Target, ribosomal RNA small subunit methyltransferase G from Paracoccaceae: MPPCRRCWRIFVCRKSVTVSRAEEAAEALGFPVSRETLEQLDRFSEALVAWSRRINLIAPNTYADVWSRHVIDSLQIVRYVPAGFPDRWCDIGSGGGLPGIVVAIVASERAPETTVLLVEADKRKSAFLKIISRELGLNTEVVTQRIETADDVKAGIVSARALAPMPELLGYCARHLAPGGACILAKGRNWRQELEAAQQSWHFECDRHDSIVDRDSVVLVLRNLRRLGSLT

Starting design, an 81-residue minibinder: HRRRRRSGSDSDDDAEDAALYAFFAGFDIDELEELLQVLFRPKLDLRHSGDDEAVKIERLFYLAIDVFVEKLDKEDEEEEQ

The predicted pose of the binder on its target:
Amino acid sequence: MPPCRRCWRIFVCRKSVTVSRAEEAAEALGFPVSRETLEQLDRFSEALVAWSRRINLIAPNTYADVWSRHVIDSLQIVRYVPAGFPDRWCDIGSGGGLPGIVVAIVASERAPETTVLLVEADKRKSAFLKIISRELGLNTEVVTQRIETADDVKAGIVSARALAPMPELLGYCARHLAPGGACILAKGRNWRQELEAAQQSWHFECDRHDSIVDRDSVVLVLRNLRRLGSLT
Amino acid sequence: HRRRRRSGSDSDDDAEDAALYAFFAGFDIDELEELLQVLFRPKLDLRHSGDDEAVKIERLFYLAIDVFVEKLDKEDEEEEQ
């Protein structure tokens, strides 16, 4: 006999808060995470909203949907890491730490030796990144510089969201990649046009994955990135 | 529900806020970052309580951020010169 309707609602409500997020995270990642990791993701979500009331980390109209609009969107990046976590992961234009802090939280459980470099030129955003990284005990390095002037990172993975159009963005990625490294780029509605524009100046192998949070968005994984005209 | 007016304490709150702002303004940027680190944990831990301690921590946290942002904005203006 199923429980009565009232008992079932109370039971589902309590479980659905915790179980729903655990299930959503596991679906986005392709593997489960511990309760401790879920707690860190929840603390990061709270931090994003709290700090966003004073600095521009996320849009105010997303405060109620931080988990689905931002955290899950960032978690899916990890699913497509080609060869597992690298020694160094570089997140360009990290902003509110999306995806960089989310990657670092997952890496604390799955690959604690991975260092995530968070490149962010804005001093206010960099302070947030430093404070949340320290609070959560994350293996990060916050680089408060413009990507154009930062020292080469030699990262196995370079990630970015909406920092620049792809032809210019790939110049930053190529400079900071280690040999054999890959770029993971979160792109929105215009991704086809940006990809076509980039292919006029760049050679790369590209895997495209539909976003689980927005049907018009994609995750692009680029390998063997090199500028055209450097080969003859 | 109409909320009820809080106007009876406006001048006392304003004076207290001004004093707290002046207190935070006496710290440099690195010290304020450390203060924000210290305030951040109880801000998160007490986010659902709604008691007097939670309200005070939230007030301190946002006043400290406001001073911190103001000092960084001033630093940026000086660097442009």

The site is a helical surface of the target. Its nonpolar part includes A47, A50, W51, I55, A127, I131 and I132. Around these lie basic residues (R43, R53, R54, K123, R124, K130, R134) and acidic ones (E39, D42, E46, E135). The binder meets this surface with its second and third helices and one loop residue.

All structures and outcomes here are computed, and the verdicts reflect how well each interface is rated in prediction, not any measured affinity. Each variant is compared with the parent sequence, meaning the best design up to that point.

## Variant 1: E33W

E33W is predicted to weaken binding sharply. In the starting design, binder E33 sits on helix 2 and only grazes target A127, K130 and I131. With tryptophan there, the complex has no reliable modelled pose. Such light contacts do not explain so large an effect, though losing a negative charge near the target's K130 may contribute.

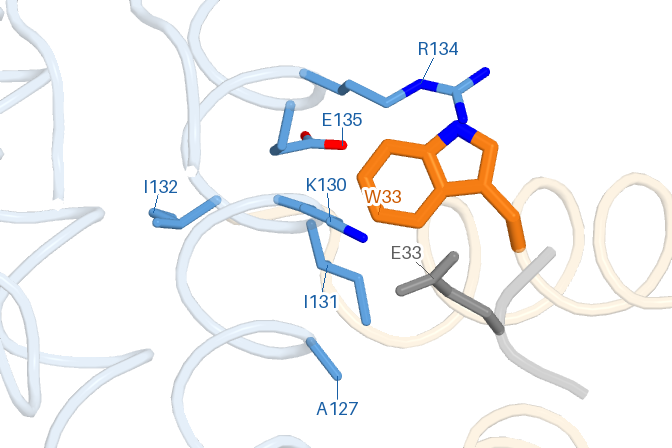
E33W beside target A127, K130, I131 and R134, with the old side chain in gray, the new one in orange and target residues in blue. Here and below, any dashes link polar atoms that lie close in one sampled model; the text goes by what most predictions agree on, which may be fewer bonds.

## Variant 2: F61V

Predicted affinity falls steeply with F61V. Binder F61, on helix 3, rests against target W51, and the valine variant cannot be placed on the target with confidence. Valine is probably too short to cover the indole as a phenyl ring does, and its branched side chain is also less suited to a helix.

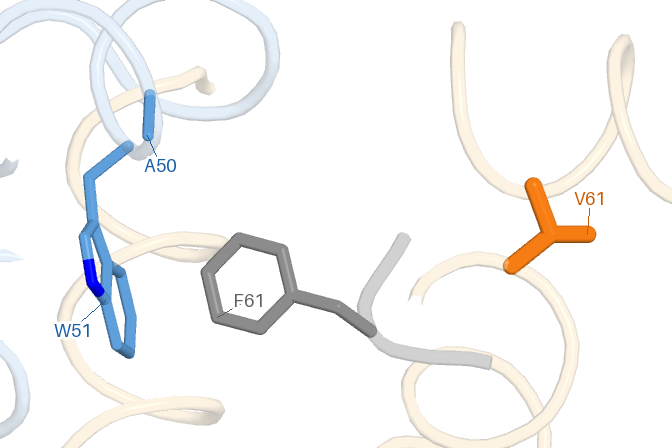
F61V near target A50 and W51, with the variant superimposed on the parent's pose.

## Variant 3: L44H

L44H comes out far behind in the prediction. Binder L44, on helix 2, lies against target R43, whereas histidine only brushes target E46. One turn away, binder F40 loses its packing against target I131, I132 and E135. A polar ring seems a poor replacement for leucine here, and it may unsettle the neighbouring stretch of helix.

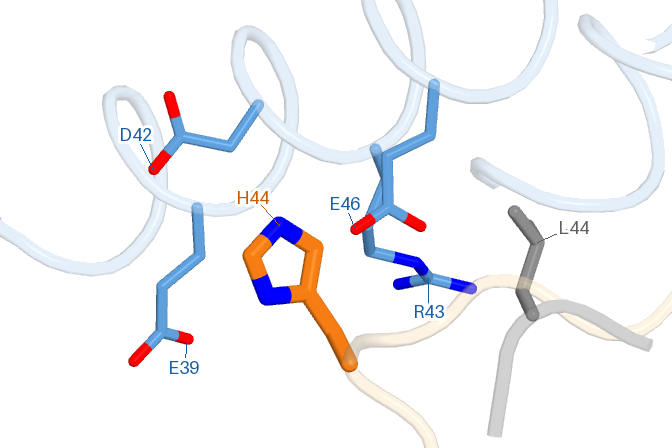
L44H with target E39, D42, R43 and E46, the parent superimposed on the variant's pose.

## Variant 4: E33L

E33L is predicted to be very harmful. The glutamate's faint contacts with target A127, K130 and I131 give way to a model with no dependable binding pose. Leucine is much smaller than tryptophan, so bulk alone is an unlikely explanation for the two results. Both substitutions put a hydrophobic group in place of a carboxylate.

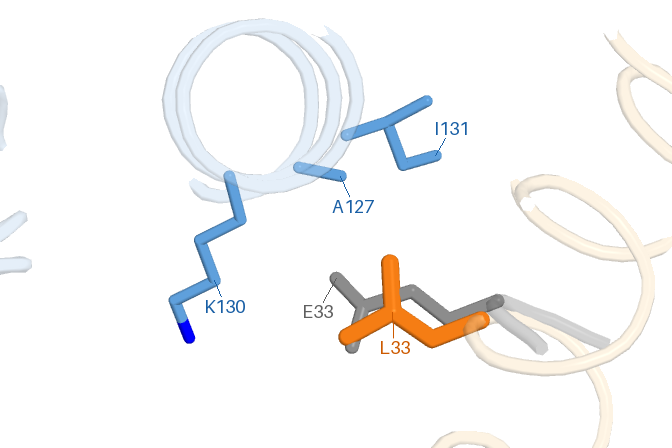
E33L alongside target A127, K130 and I131.

## Variant 5: E75D

With E75D, predicted affinity drops a long way. Binder E75, on helix 3, forms a salt bridge with target K123, and the aspartate keeps it. The losses lie elsewhere: binder D76 gives up its salt bridge to target R124, and binder L36 comes off target W51. Aspartate is shorter and less favourable in a helix, so holding the same bridge may shift the binder, but the local contact does not account for the drop.

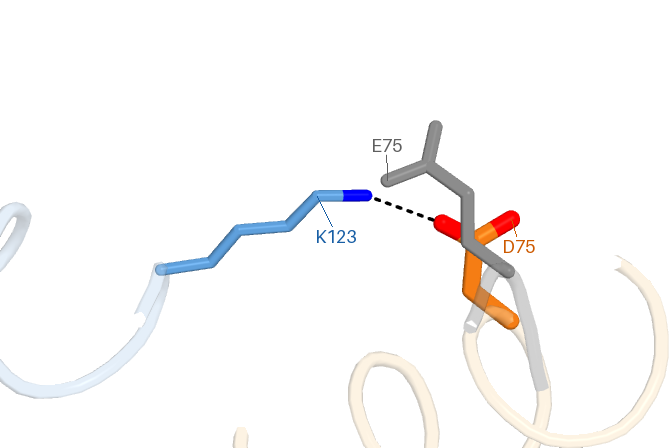
E75D next to target K123.

## Variant 6: D45W

D45W is predicted to be harmless, with no clear gain either. On helix 2, the salt bridge from binder D45 to target R43 is replaced by tryptophan packing against target A50.

Further along the helix, binder E33 gains contact with target A127 and a salt bridge to K130. Meanwhile binder E34 loses its bridge to target R134, binder Q37 its hydrogen bond to the target I131 backbone, and binder F40 its contact with target I132. These changes appear to cancel out, and the parent sequence keeps D45.

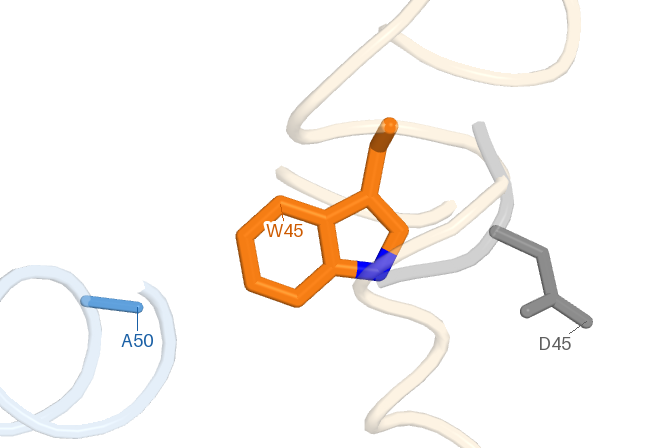
D45W near target A50, with the parent superimposed on the variant's pose.

## Variant 7: I65L

I65L is predicted to strengthen binding, and this variant becomes the parent sequence. Binder residue 65, on helix 3, packs against target W51 and R54 both before and after. Elsewhere, binder Q37 gains a hydrogen bond to target R134 while binder E34 loses its salt bridge to that arginine, and binder F40 loses contact with target I132 and E135.

The contacts alone do not explain the gain. Leucine branches further from the backbone than isoleucine, which generally suits a helix and may let it fit more closely against the same partners.

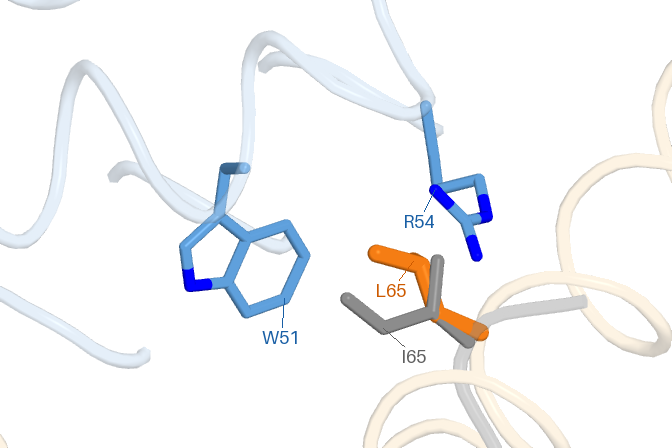
I65L against target W51 and R54.

## Variant 8: L72V

Predicted affinity falls heavily when L72V is added. Binder L72, on helix 3, lies against target K123 and R124, whose long carbon chains offer nonpolar surface despite their charged tips. With valine, no convincing pose is found. The shorter side chain probably cannot reach that surface and may also make the helix less stable.

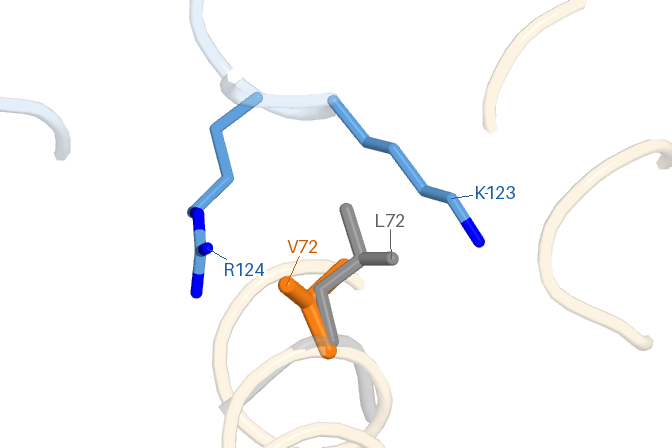
L72V beside target K123 and R124, with the variant superimposed on the parent's pose.

## Variant 9: Y62W

Y62W comes out behind in the prediction. Binder Y62, on helix 3, packs against target A50, R53 and R54 and hydrogen bonds to R53 and the A50 backbone. Tryptophan keeps the packing on A50 and R54 and adds W51, but leaves R53 and makes neither hydrogen bond.

On helix 2, binder L36, Q37 and F40 lose packing against target W51, R134 and A47 respectively, although F40 regains E135. The larger ring, which lacks tyrosine's hydroxyl, seems to give up polar contacts while disturbing the fit around the target's W51.

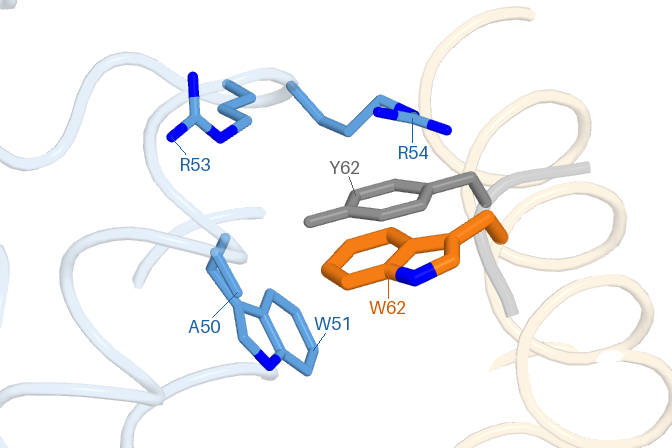
Y62W among target A50, W51, R53 and R54.

## Variant 10: E33D

The prediction puts E33D well behind the parent sequence, by a large margin. In this parent, binder E33 packs against target A127 and forms a salt bridge with K130. Aspartate does neither and only skims target I131. Binder Q37 also loses its packing on target R134, while binder F40 gains contact with target E135. In the loop, binder R47 loses a salt bridge to target D42 but moves away from the like charge of target R43.

Charge alone is therefore not enough at position 33. Together with the tryptophan and leucine variants, this suggests a need for both the carboxylate and glutamate's reach.

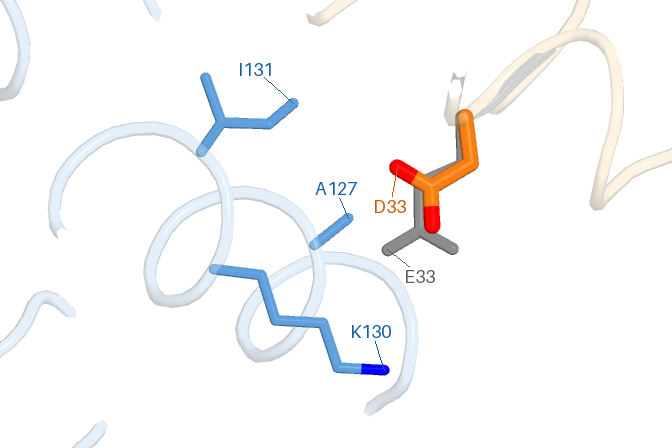
E33D near target A127, K130 and I131.

## Variant 11: F40L

Predicted affinity rises with F40L, which is carried forward with I65L in the new parent sequence. Binder F40, on helix 2, packs against target A47, W51 and I131, while the leucine packs against E135 instead. Nearby, binder K43 gains a salt bridge to target E46, binder L44 packs against the same glutamate, and binder E33 settles against target I131.

Binder Q37 loses its hydrogen bond to target R134, binder Y62 its bond to the target A50 backbone, and binder V69 its contact with target R124. The smaller side chain may let helix 2 sit better as a whole, outweighing these losses.

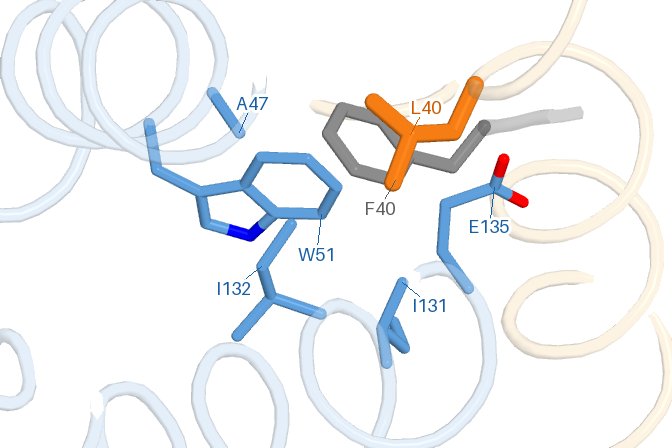
F40L with target A47, W51, I131, I132 and E135.

## Variant 12: A22E

A22E leaves predicted affinity essentially unchanged. Binder position 22 is on helix 1, and neither alanine nor glutamate makes a lasting contact with the target, so the added charge has no evident partner. The substitution is not retained.

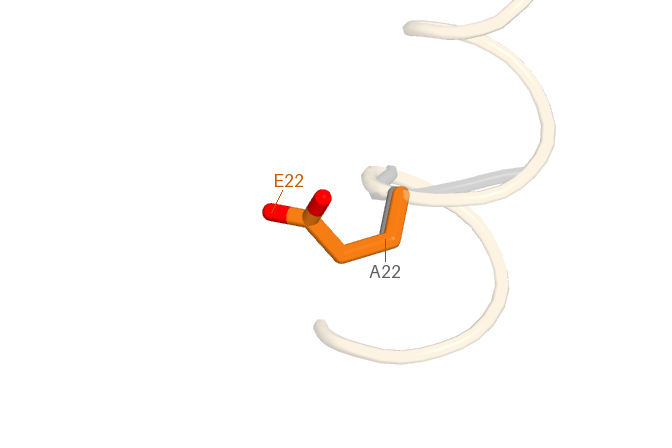
A22E, with no target residue close enough to be drawn.

## Variant 13: D76E

D76E comes out level in the prediction, and D76 stays. In the current parent, this helix 3 aspartate of the binder only grazes target K123, and the glutamate makes a similarly faint contact with target R124. Either acid seems adequate at this edge of the site.

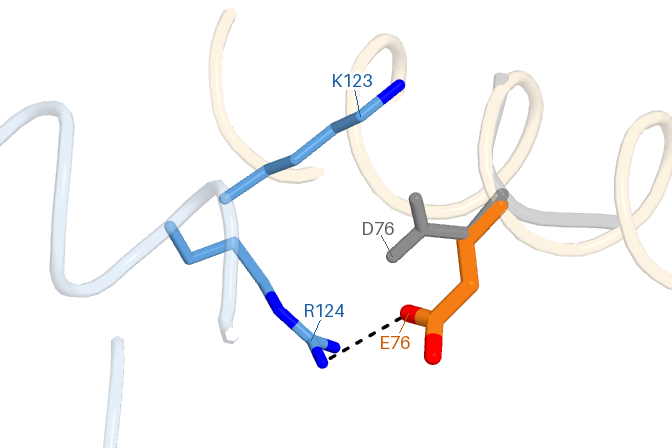
D76E beside target K123 and R124.

## Variant 14: V69I

V69I is predicted to make little difference to binding. Binder V69, on helix 3, packs against target I55. Isoleucine keeps that contact and reaches target R54, while binder L36 picks up target I131. The extra carbon is accommodated without a clear benefit, so the parent sequence keeps valine.

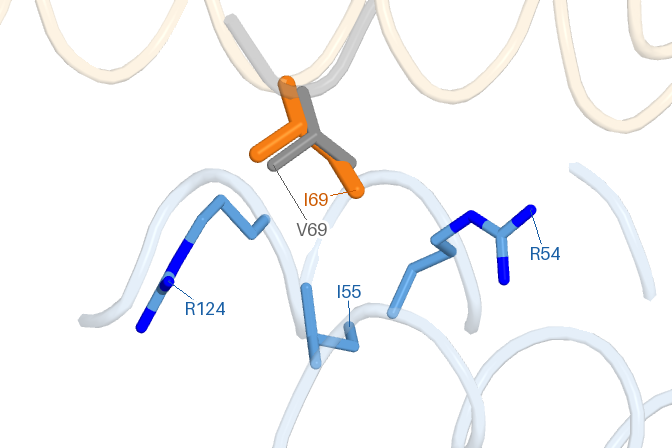
V69I near target R54, I55 and R124.

## Variant 15: Y21F

Y21F is neutral in the prediction and is not kept. Neither aromatic residue at this helix 1 position of the binder touches the target consistently. The model gains a salt bridge from binder E34 to target R134 and packing of binder L36 against target I131, but these distant changes bring no clear advantage.

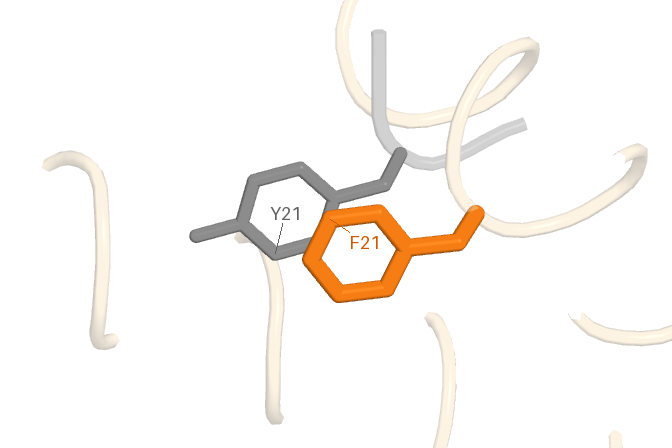
Y21F, with no target residue near enough to appear.

## Final design

The best design overall is F40L+I65L. It comes out ahead of the starting design in the prediction, and its interface is modelled with confidence.

Final sequence: HRRRRRSGSDSDDDAEDAALYAFFAGFDIDELEELLQVLLRPKLDLRHSGDDEAVKIERLFYLALDVFVEKLDKEDEEEEQ

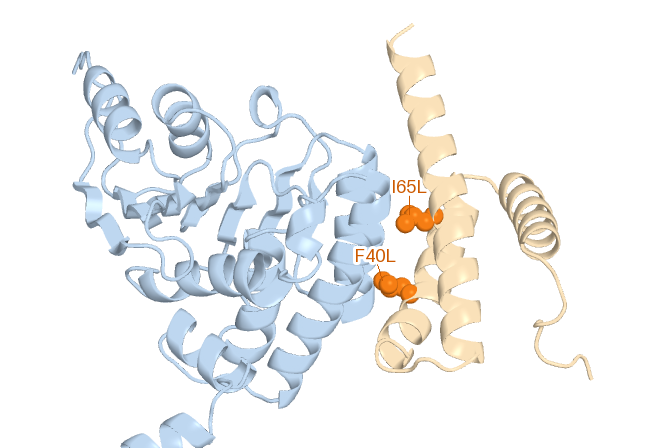
The whole final complex, with the target in pale blue, the binder in pale orange and the side chains changed from the start as orange spheres.

## What this target wants

The predictions favor a nonpolar centre around target W51, supplied by binder L36, F61 and L65, with binder Y62 lying against target A50, R53 and R54. They favor phenylalanine over valine at 61, tyrosine over tryptophan at 62, and leucine at 40, 44, 65 and 72. Of those leucines, L44 covers target R43, E46 and A47, and L72 covers target K123 and R124. A bigger side chain is not always better, as position 40 shows.

Around this centre, the final model pairs opposite charges. Binder D66, D73, E75 and E79 meet target R54, R124 and K123, while binder R41, K43 and R47 meet target E135, E46, D42 and E39. Most of these pairs are untested individually. Glutamate is favored at binder positions 33 and 75, even though E33 only packs against target I131 in the final model.

The changes to avoid, going by the predictions, are shortening either of those glutamates, making position 33 hydrophobic, putting histidine at 44 or tryptophan at 62, and cutting 61 or 72 down to valine. Binder positions 21, 22, 45, 69 and 76 each tolerate the one substitution tried, without a predicted gain.